# Editing a nanobody against an asymmetrical bis(5'-nucleosyl)-tetraphosphatase

The target was an asymmetrical bis(5'-nucleosyl)-tetraphosphatase from the Terrabacteria group, possibly a single domain of it, and the binder was a 115-residue nanobody. All structures and binding outcomes here were computed, not measured.

Target sequence: MLKEYSCGAILYTYEEGIRKYILVMEASGTYGFPKGHKEGNETDMETAIREIKEETGIDPEFIPNLKRTIRYKLINQIEKEVTFFVAKYQNQELNIMDKTILSLKKLDLQSALNILKFQELKNILIEIDYILDTKGE

Starting nanobody: QVQLVESGGGLVQAGGSLRLSCAASGFTISDRFMAWYRQAPGKEREWVAAIVPDPDGKKYADSVKGRFTISRDNAKNTVYLQMNSLKPEDTAVYYCYVLLGFSYWGQGTQVTVSA

The two are predicted to dock like this:
């Protein structure tokens, strides 16, 4: 199989008035947004909710009608297709509950852009950050 | 076939200005996310500015805000980066970028800012 399909979310909070994004480090050693494969007959949203909880411990609030689907190639030539919703949280503690996640980071936009490896993730983050600004989020 | 060709780089003294152009072919820029990145020697490529489609928004890295302006001319299918008040820290290869399912990059244009 040359393709993988996953669902997740660009997850953010506010810390001292600054929007901060939650990045997770996968077993590959790269940072990205929380995501994973569907289980059973889950919808994309149900998968995203479960993966966010497993990887970050957060019960998210989704921004309605806002998602992006991207494709990128992993180092092993597998093409990954991922649908990212956009979600926020406040006043919850981060907690890794999935043993495959090595680390979490809470970062402002520029720091998140510097640490993300895949260009496609950087680009949707820039776009989403702009949209959140225009929506007062 | 998708192609991005950057031009307008060169050597300029600190405080000076340059305008970079990115001529696009094989797609229409008017509805696309497009960006400028730069890479200084020994550093990773970093984001500089972007045009976000619909609404047609502009976003800048903090290090260049107020000095650089991104724009596009849909009739010429070209994206621009106007760089004013240049500093030696702006020295880098500047790359034009578009996302069309996959990432596409130009070949880059060198900008060198001397003290």
């Amino acid at each position: 199989m040359l393709k993988e399909y996953s669902c997740g979310a660009i997850l953010y909070t506010y810390e001292e008035g600054i929007r901060k994004y939650i990045l997770v480090m996968e077993a590959s050693g790269t940072y990205g947004f929380p995501k994973g494969h569907k289980e059973g007959n889950e919808t994309d949203m149900e998968t995203a909710i479960r993966e966010i909880k497993e990887e970050t411990g957060i019960d998210p609030e989704f921004i309605p009608n806002l998602k992006r689907t991207i494709r990128y190639k992993l180092i092993n030539q597998i093409e990954k297709e991922v649908t990212f919703f956009v979600a926020k949280y406040q006043n919850q503690e981060l907690n890794i509950m999935d043993k495959t996640i090595l680390s979490l980071k809470k970062l402002d936009l520029q720091s998140a852009l510097n640490i993300l490896k895949f260009q496609e993730l950087k680009n949707i983050l820039i776009e989403i950050d702009y949209i959140l600004d225009t929506k007062g989020e | 076939q998708v192609q991005l060709v950057e031009s307008g780089g060169g050597l300029v003294q600190a405080g000076g200005s340059l305008r970079l152009s990115c001529a696009a072919s094989g797609f229409t820029i008017s509805d696309r996310f497009m960006a400028w990145y730069r890479q200084a020697p020994g550093k990773e490529r970093e984001w500089v500015a972007a045009i976000v489609p619909d609404p047609d928004g502009k976003k800048y890295a903090d290090s260049v805000k107020g000095r650089f302006t991104i724009s596009r001319d849909n009739a010429k299918n070209t994206v621009y980066l106007q760089m004013n008040s240049l500093k030696p820290e702006d020295t880098a290869v500047y790359y034009c970028y578009v996302l069309l399912g996959f990432s596409y990059w130009g070949q880059g244009t060198q900008v060198t800012v001397s003290a």

The starting design had no reliably predicted position on the target. Each trial made one edit to the baseline, meaning the best design so far. Residues are numbered sequentially along each chain, not by an antibody scheme.

## 1. F to Y at position 33

This edit added a hydroxyl to the ring of the binder's F33, in CDR1, which had no dependable contacts yet. When it was introduced, predicted binding declined. The variant also lacked a settled pose, so contacts could not explain the decline, and the edit was dropped.

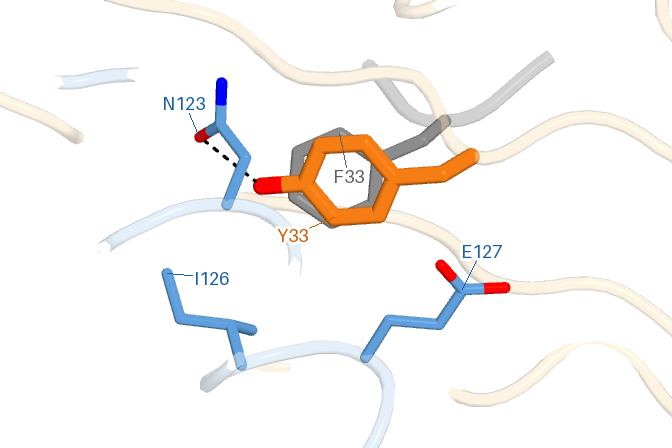
F to Y at position 33 near target N123, I126 and E127, with the old side chain in gray, the new one in orange and target residues in blue. Only one of the repeated predictions is pictured each time, with dashes for its possible hydrogen bonds; the text follows the consensus of the predictions, so the two can differ.

## 2. S to R at position 103

The binder's small S103, in CDR3, had no established partner and became a long, positively charged residue. Following this edit, the binder was expected to hold the target less tightly. Its placement remained uncertain, leaving the cause unclear, and serine stayed.

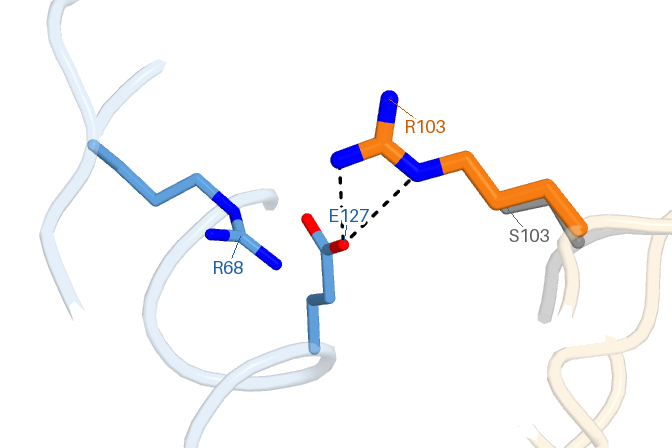
S to R at position 103 with target R68 and E127, the old binder laid onto the new pose.

## 3. S to I at position 103

The same serine gave way to a branched, hydrophobic side chain. Modelled with the target, this variant seemed a weaker binder. No trustworthy pose emerged to show why, and the baseline stood.

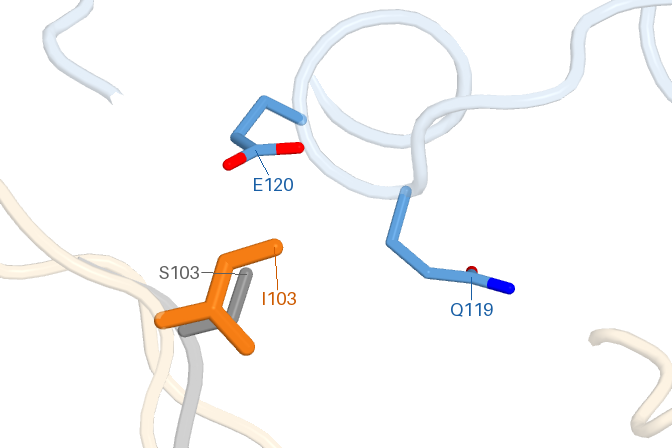
S to I at position 103 with target Q119 and E120.

## 4. G to K at position 57

The binder's G57, in CDR2 and without known contacts, gained a flexible, charged side chain. The computed verdict was weaker binding than the baseline. The complex was still unresolved, but glycine permits backbone shapes that other residues resist, and the loop may have needed one. Glycine was retained.

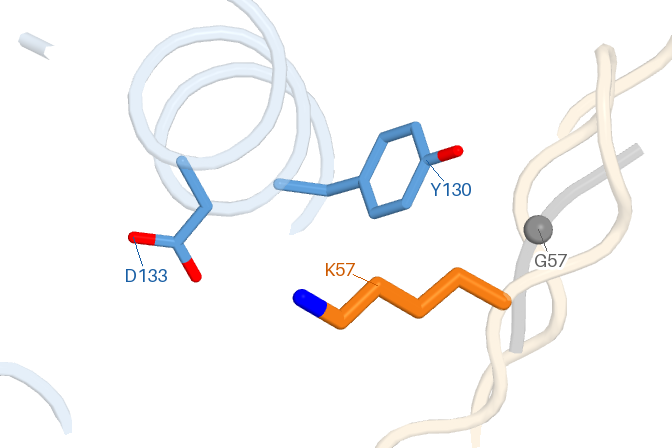
G to K at position 57 with target Y130 and D133.

## 5. G to Y at position 57

The same glycine was replaced by a large aromatic residue. Compared with the baseline, the variant showed a loss of predicted affinity and was set aside. It too had no reliable pose, though losses with such different side chains hinted that glycine itself mattered.

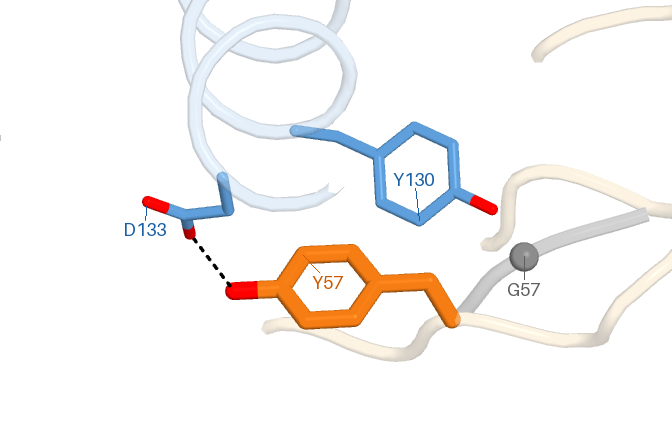
G to Y at position 57 with target Y130 and D133.

## 6. Y to F at position 97

This edit removed the hydroxyl from the binder's Y97, in CDR3, whose partners could not yet be assigned. With it in place, predicted binding fell. The hydroxyl may have been useful for hydrogen bonding, but neither model was firm enough to tell. Tyrosine stayed.

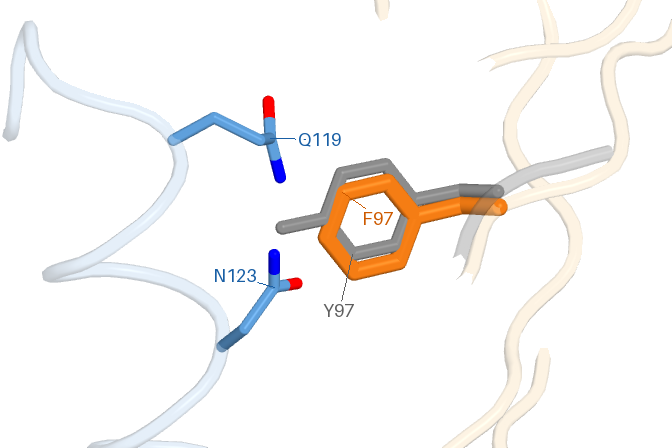
Y to F at position 97 with target Q119 and N123.

## 7. V to I at position 52

The binder's V52, in CDR2, had no defined contacts and was lengthened by one carbon. After this edit, the binder was predicted to bind far more tightly.

The nanobody now took a confident pose against a helical surface of the target, with I52 packed on target Y130. The extra carbon probably improved the hydrophobic fit against that ring enough to favor one arrangement. This variant became the baseline.

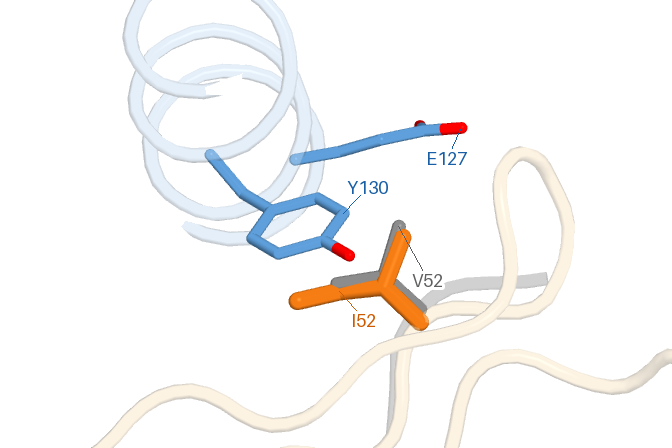
V to I at position 52 with target E127 and Y130.

## 8. S to T at position 103

In the new baseline, the binder's S103 grazed target Q119, E120 and N123. Threonine kept its hydroxyl and added a methyl group. The modelled variant appeared to be a much weaker binder.

The defined pose was lost. Since arginine and isoleucine had also fared worse, this position seemed to have little room for anything larger than serine. The edit was discarded.

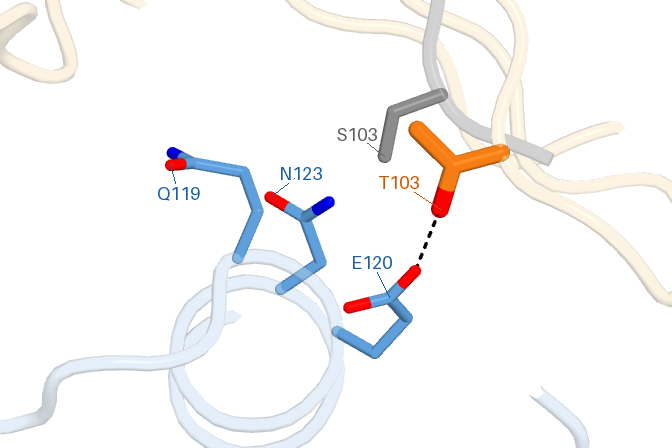
S to T at position 103 with target Q119, E120 and N123.

## 9. D to G at position 56

The binder's D56, in CDR2, hydrogen-bonded to target Y130 through its backbone. The edit removed its acidic side chain. The prediction came back as improved binding.

G56 kept the same hydrogen bond, so the contacts did not account for the gain. Glycine may have relaxed the loop, or removed an unfavorable charge from a loop facing target E127, D129 and D133. The edit joined I52 in the baseline.

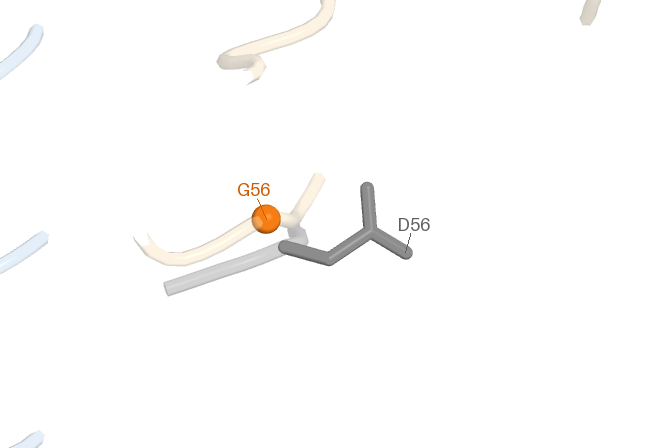
D to G at position 56, with no target residue close enough to be drawn.

## 10. I to V at position 29

The binder's I29, in CDR1, made no consistent contact with the target and was shortened by one carbon. Relative to the baseline, predicted affinity was about the same. V29 also stayed clear of the target, which probably explained the indifference. The baseline kept isoleucine.

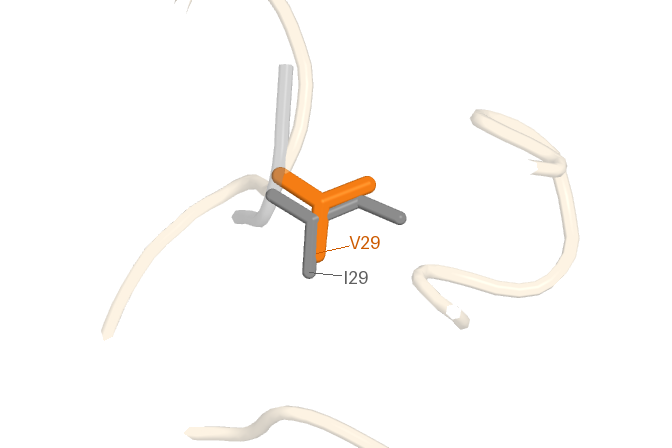
I to V at position 29, with no target residue close enough to be drawn.

## 11. L to F at position 99

The binder's L99, in CDR3, brushed target N123 and was exchanged for an aromatic residue. When this edit was introduced, predicted binding improved.

F99 made light contact with both E120 and N123 of the target. The broader ring may have covered the edge of the site better, although such faint contacts were only a partial explanation. The edit was carried forward with I52 and G56.

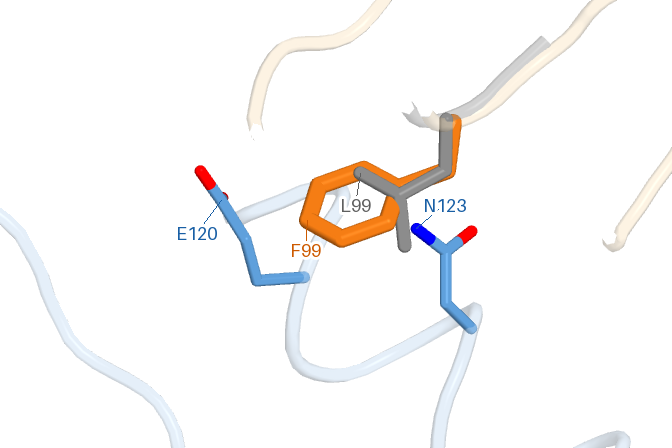
L to F at position 99 with target E120 and N123.

## 12. G to L at position 57

The binder's G57, now just skimming target Y130, received a bulky hydrophobic side chain. Following this edit, the binder was expected to bind much less tightly.

It no longer settled into a clear pose. Lysine, tyrosine and leucine had all lost to glycine, suggesting that the loop needed either its backbone freedom or the space it left open. Glycine remained.

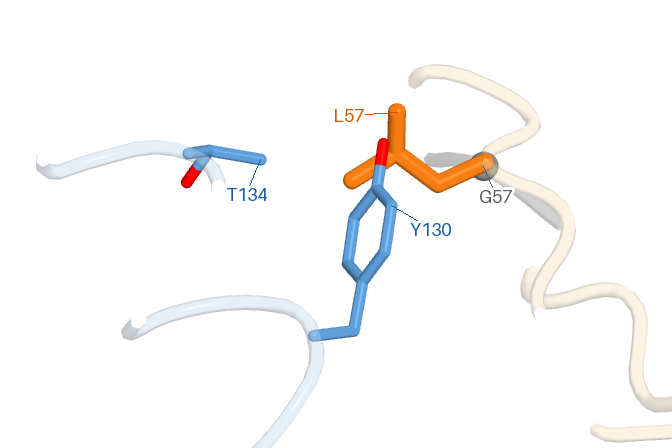
G to L at position 57 with target Y130 and T134, the variant laid onto the earlier design's pose.

## 13. K to R at position 59

The binder's K59, in CDR2, packed against target D129 and Y130 and formed salt bridges with D129 and D133. Arginine kept the positive charge on a broader, flatter group. In the modelled complex, this variant looked far weaker as a binder.

R59 preserved the salt bridges and the contact with Y130 but no longer packed on D129. That modest difference hardly explained so large a loss, though lysine's slimmer shape may have fitted better. The edit was rejected.

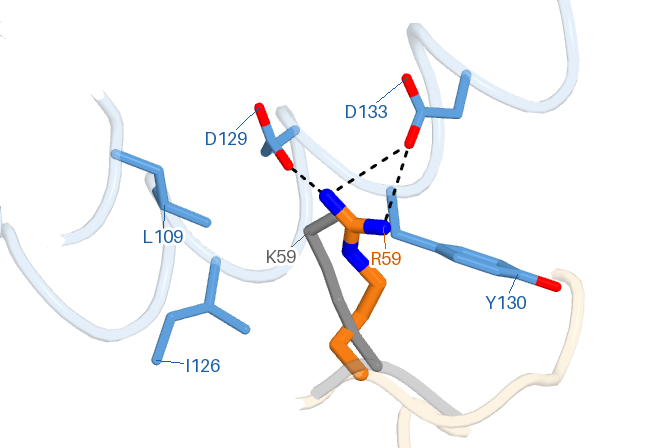
K to R at position 59 with target L109, I126, D129, Y130 and D133.

## 14. I to F at position 52

In this baseline, the binder's I52 rested against target E127 and Y130. The edit put a larger, rigid ring in its place. The computed result was greatly weakened binding.

F52 still packed on Y130, but not on E127. The binder's P55 also lost its packing on target Y130 and I131, and G56 lost its backbone hydrogen bond to Y130. The ring probably pushed the loop away from the helix, so isoleucine stayed.

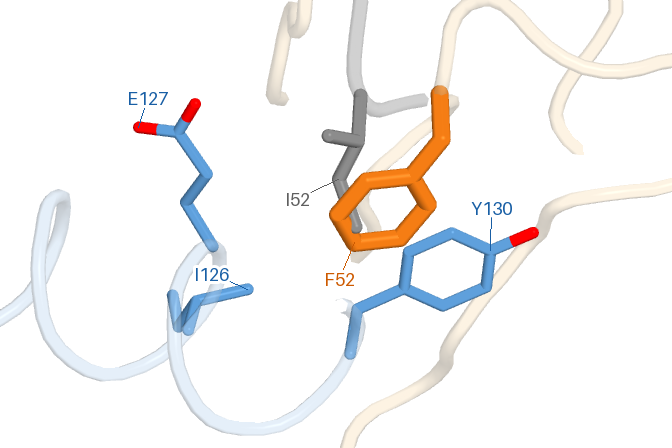
I to F at position 52 with target I126, E127 and Y130.

## 15. K to I at position 59

The binder's K59, salt-bridged to target D129 and D133 and packed on D129 and Y130, became shorter and uncharged. Against the baseline, the variant showed a large loss of predicted affinity.

I59 retained only the packing on Y130. Elsewhere, the binder's P55 left target I131 and the backbone hydrogen bond from G56 disappeared. Taken with the arginine result, this suggested that lysine helped anchor CDR2 through both charge and shape. Lysine was kept.

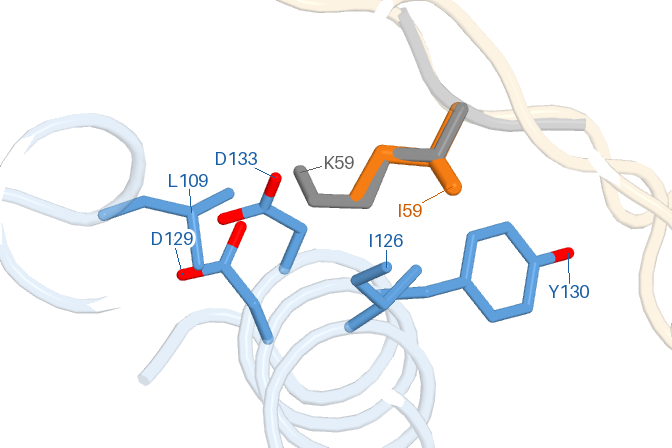
K to I at position 59 with target L109, I126, D129, Y130 and D133.

## 16. F to Y at position 33

The edit from the first trial was repeated, now with the binder's F33 packed against target N123 and I126. On its introduction, predicted binding declined sharply.

Y33 touched the same residues, so the contacts gave no direct reason. One possibility was that the hydroxyl was shielded from water without gaining a hydrogen-bond partner. The baseline was unchanged.

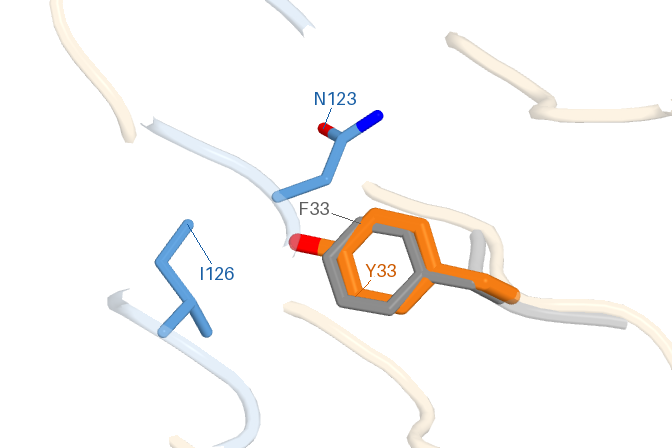
F to Y at position 33 with target N123 and I126.

## 17. I to K at position 52

The binder's I52, lying against target E127 and Y130, was swapped for a flexible, positively charged residue. After this edit, the binder was predicted to hold the target far less tightly.

The model could no longer place it reliably, even though E127 offered an opposite charge. Alongside valine and phenylalanine, this pointed to a need for a hydrophobic side chain of just the right size. Isoleucine was retained.

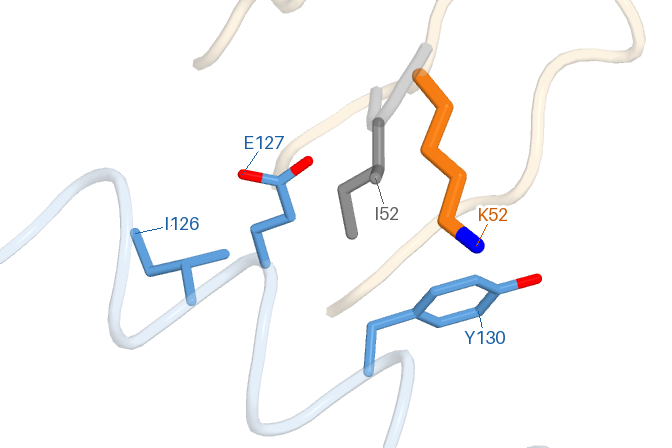
I to K at position 52 with target I126, E127 and Y130, the variant laid onto the earlier design's pose.

## 18. F to P at position 33

The binder's F33, packed on target N123 and I126, was replaced by proline, which is smaller and constrains the backbone. Modelled with the target, the variant seemed a far weaker binder.

No dependable pose remained. Proline probably sacrificed the aromatic packing and may also have distorted the backbone, so the edit was dropped.

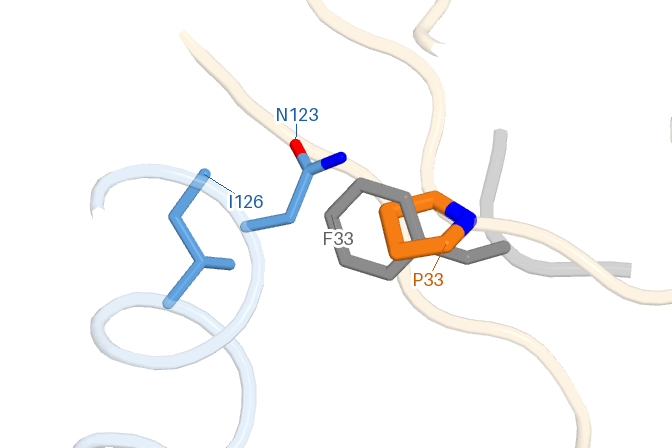
F to P at position 33 with target N123 and I126.

## What this target wants from a binder

The best design was the baseline from trial 11, carrying V to I at position 52, D to G at position 56 and L to F at position 99. It had a confidently modelled interface and was predicted to bind far better than the start.

Final nanobody: QVQLVESGGGLVQAGGSLRLSCAASGFTISDRFMAWYRQAPGKEREWVAAIIPDPGGKKYADSVKGRFTISRDNAKNTVYLQMNSLKPEDTAVYYCYVFLGFSYWGQGTQVTVSA

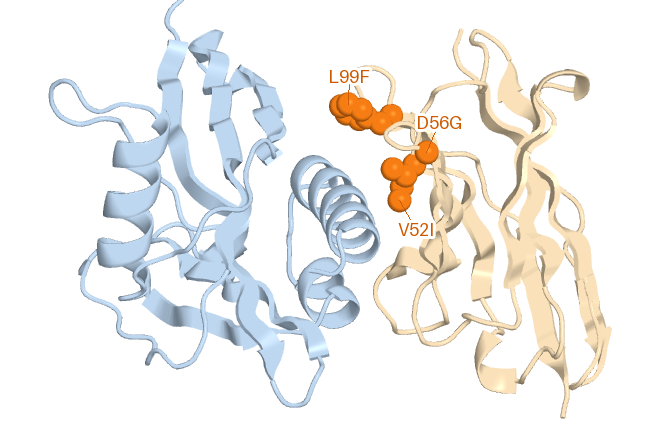
The whole final complex, with the target in pale blue, the binder in pale orange and side chains that differ from the start as orange spheres.

The predictions favored a close fit of CDR2 around the target's helical residue Y130. On the binder, that meant a medium-sized hydrophobic I52 against target E127 and Y130, P55 against Y130 and I131, and a backbone hydrogen bond from G56 to Y130. Glycine was preferred at positions 56 and 57, and lysine at 59 to pair with target D129 and D133.

Further along the site, they favored aromatic binder residues: F33 on target N123 and I126, F99 at the rim, and Y97 on Q119 and N123, where its hydrogen bond to N123 may explain its advantage over phenylalanine. The binder's framework also took part, though it was never edited. Y37 hydrogen-bonded to target Q119, W105 packed on Q119, and W47 covered the hydrophobic L109, L113 and I126.

The predictions argued against larger residues at binder positions 57 and 103, a ring or positive charge at 52, tyrosine or proline at 33, and arginine or isoleucine at 59. Even conservative edits could be costly at this interface, so they favored matching shape as carefully as chemistry.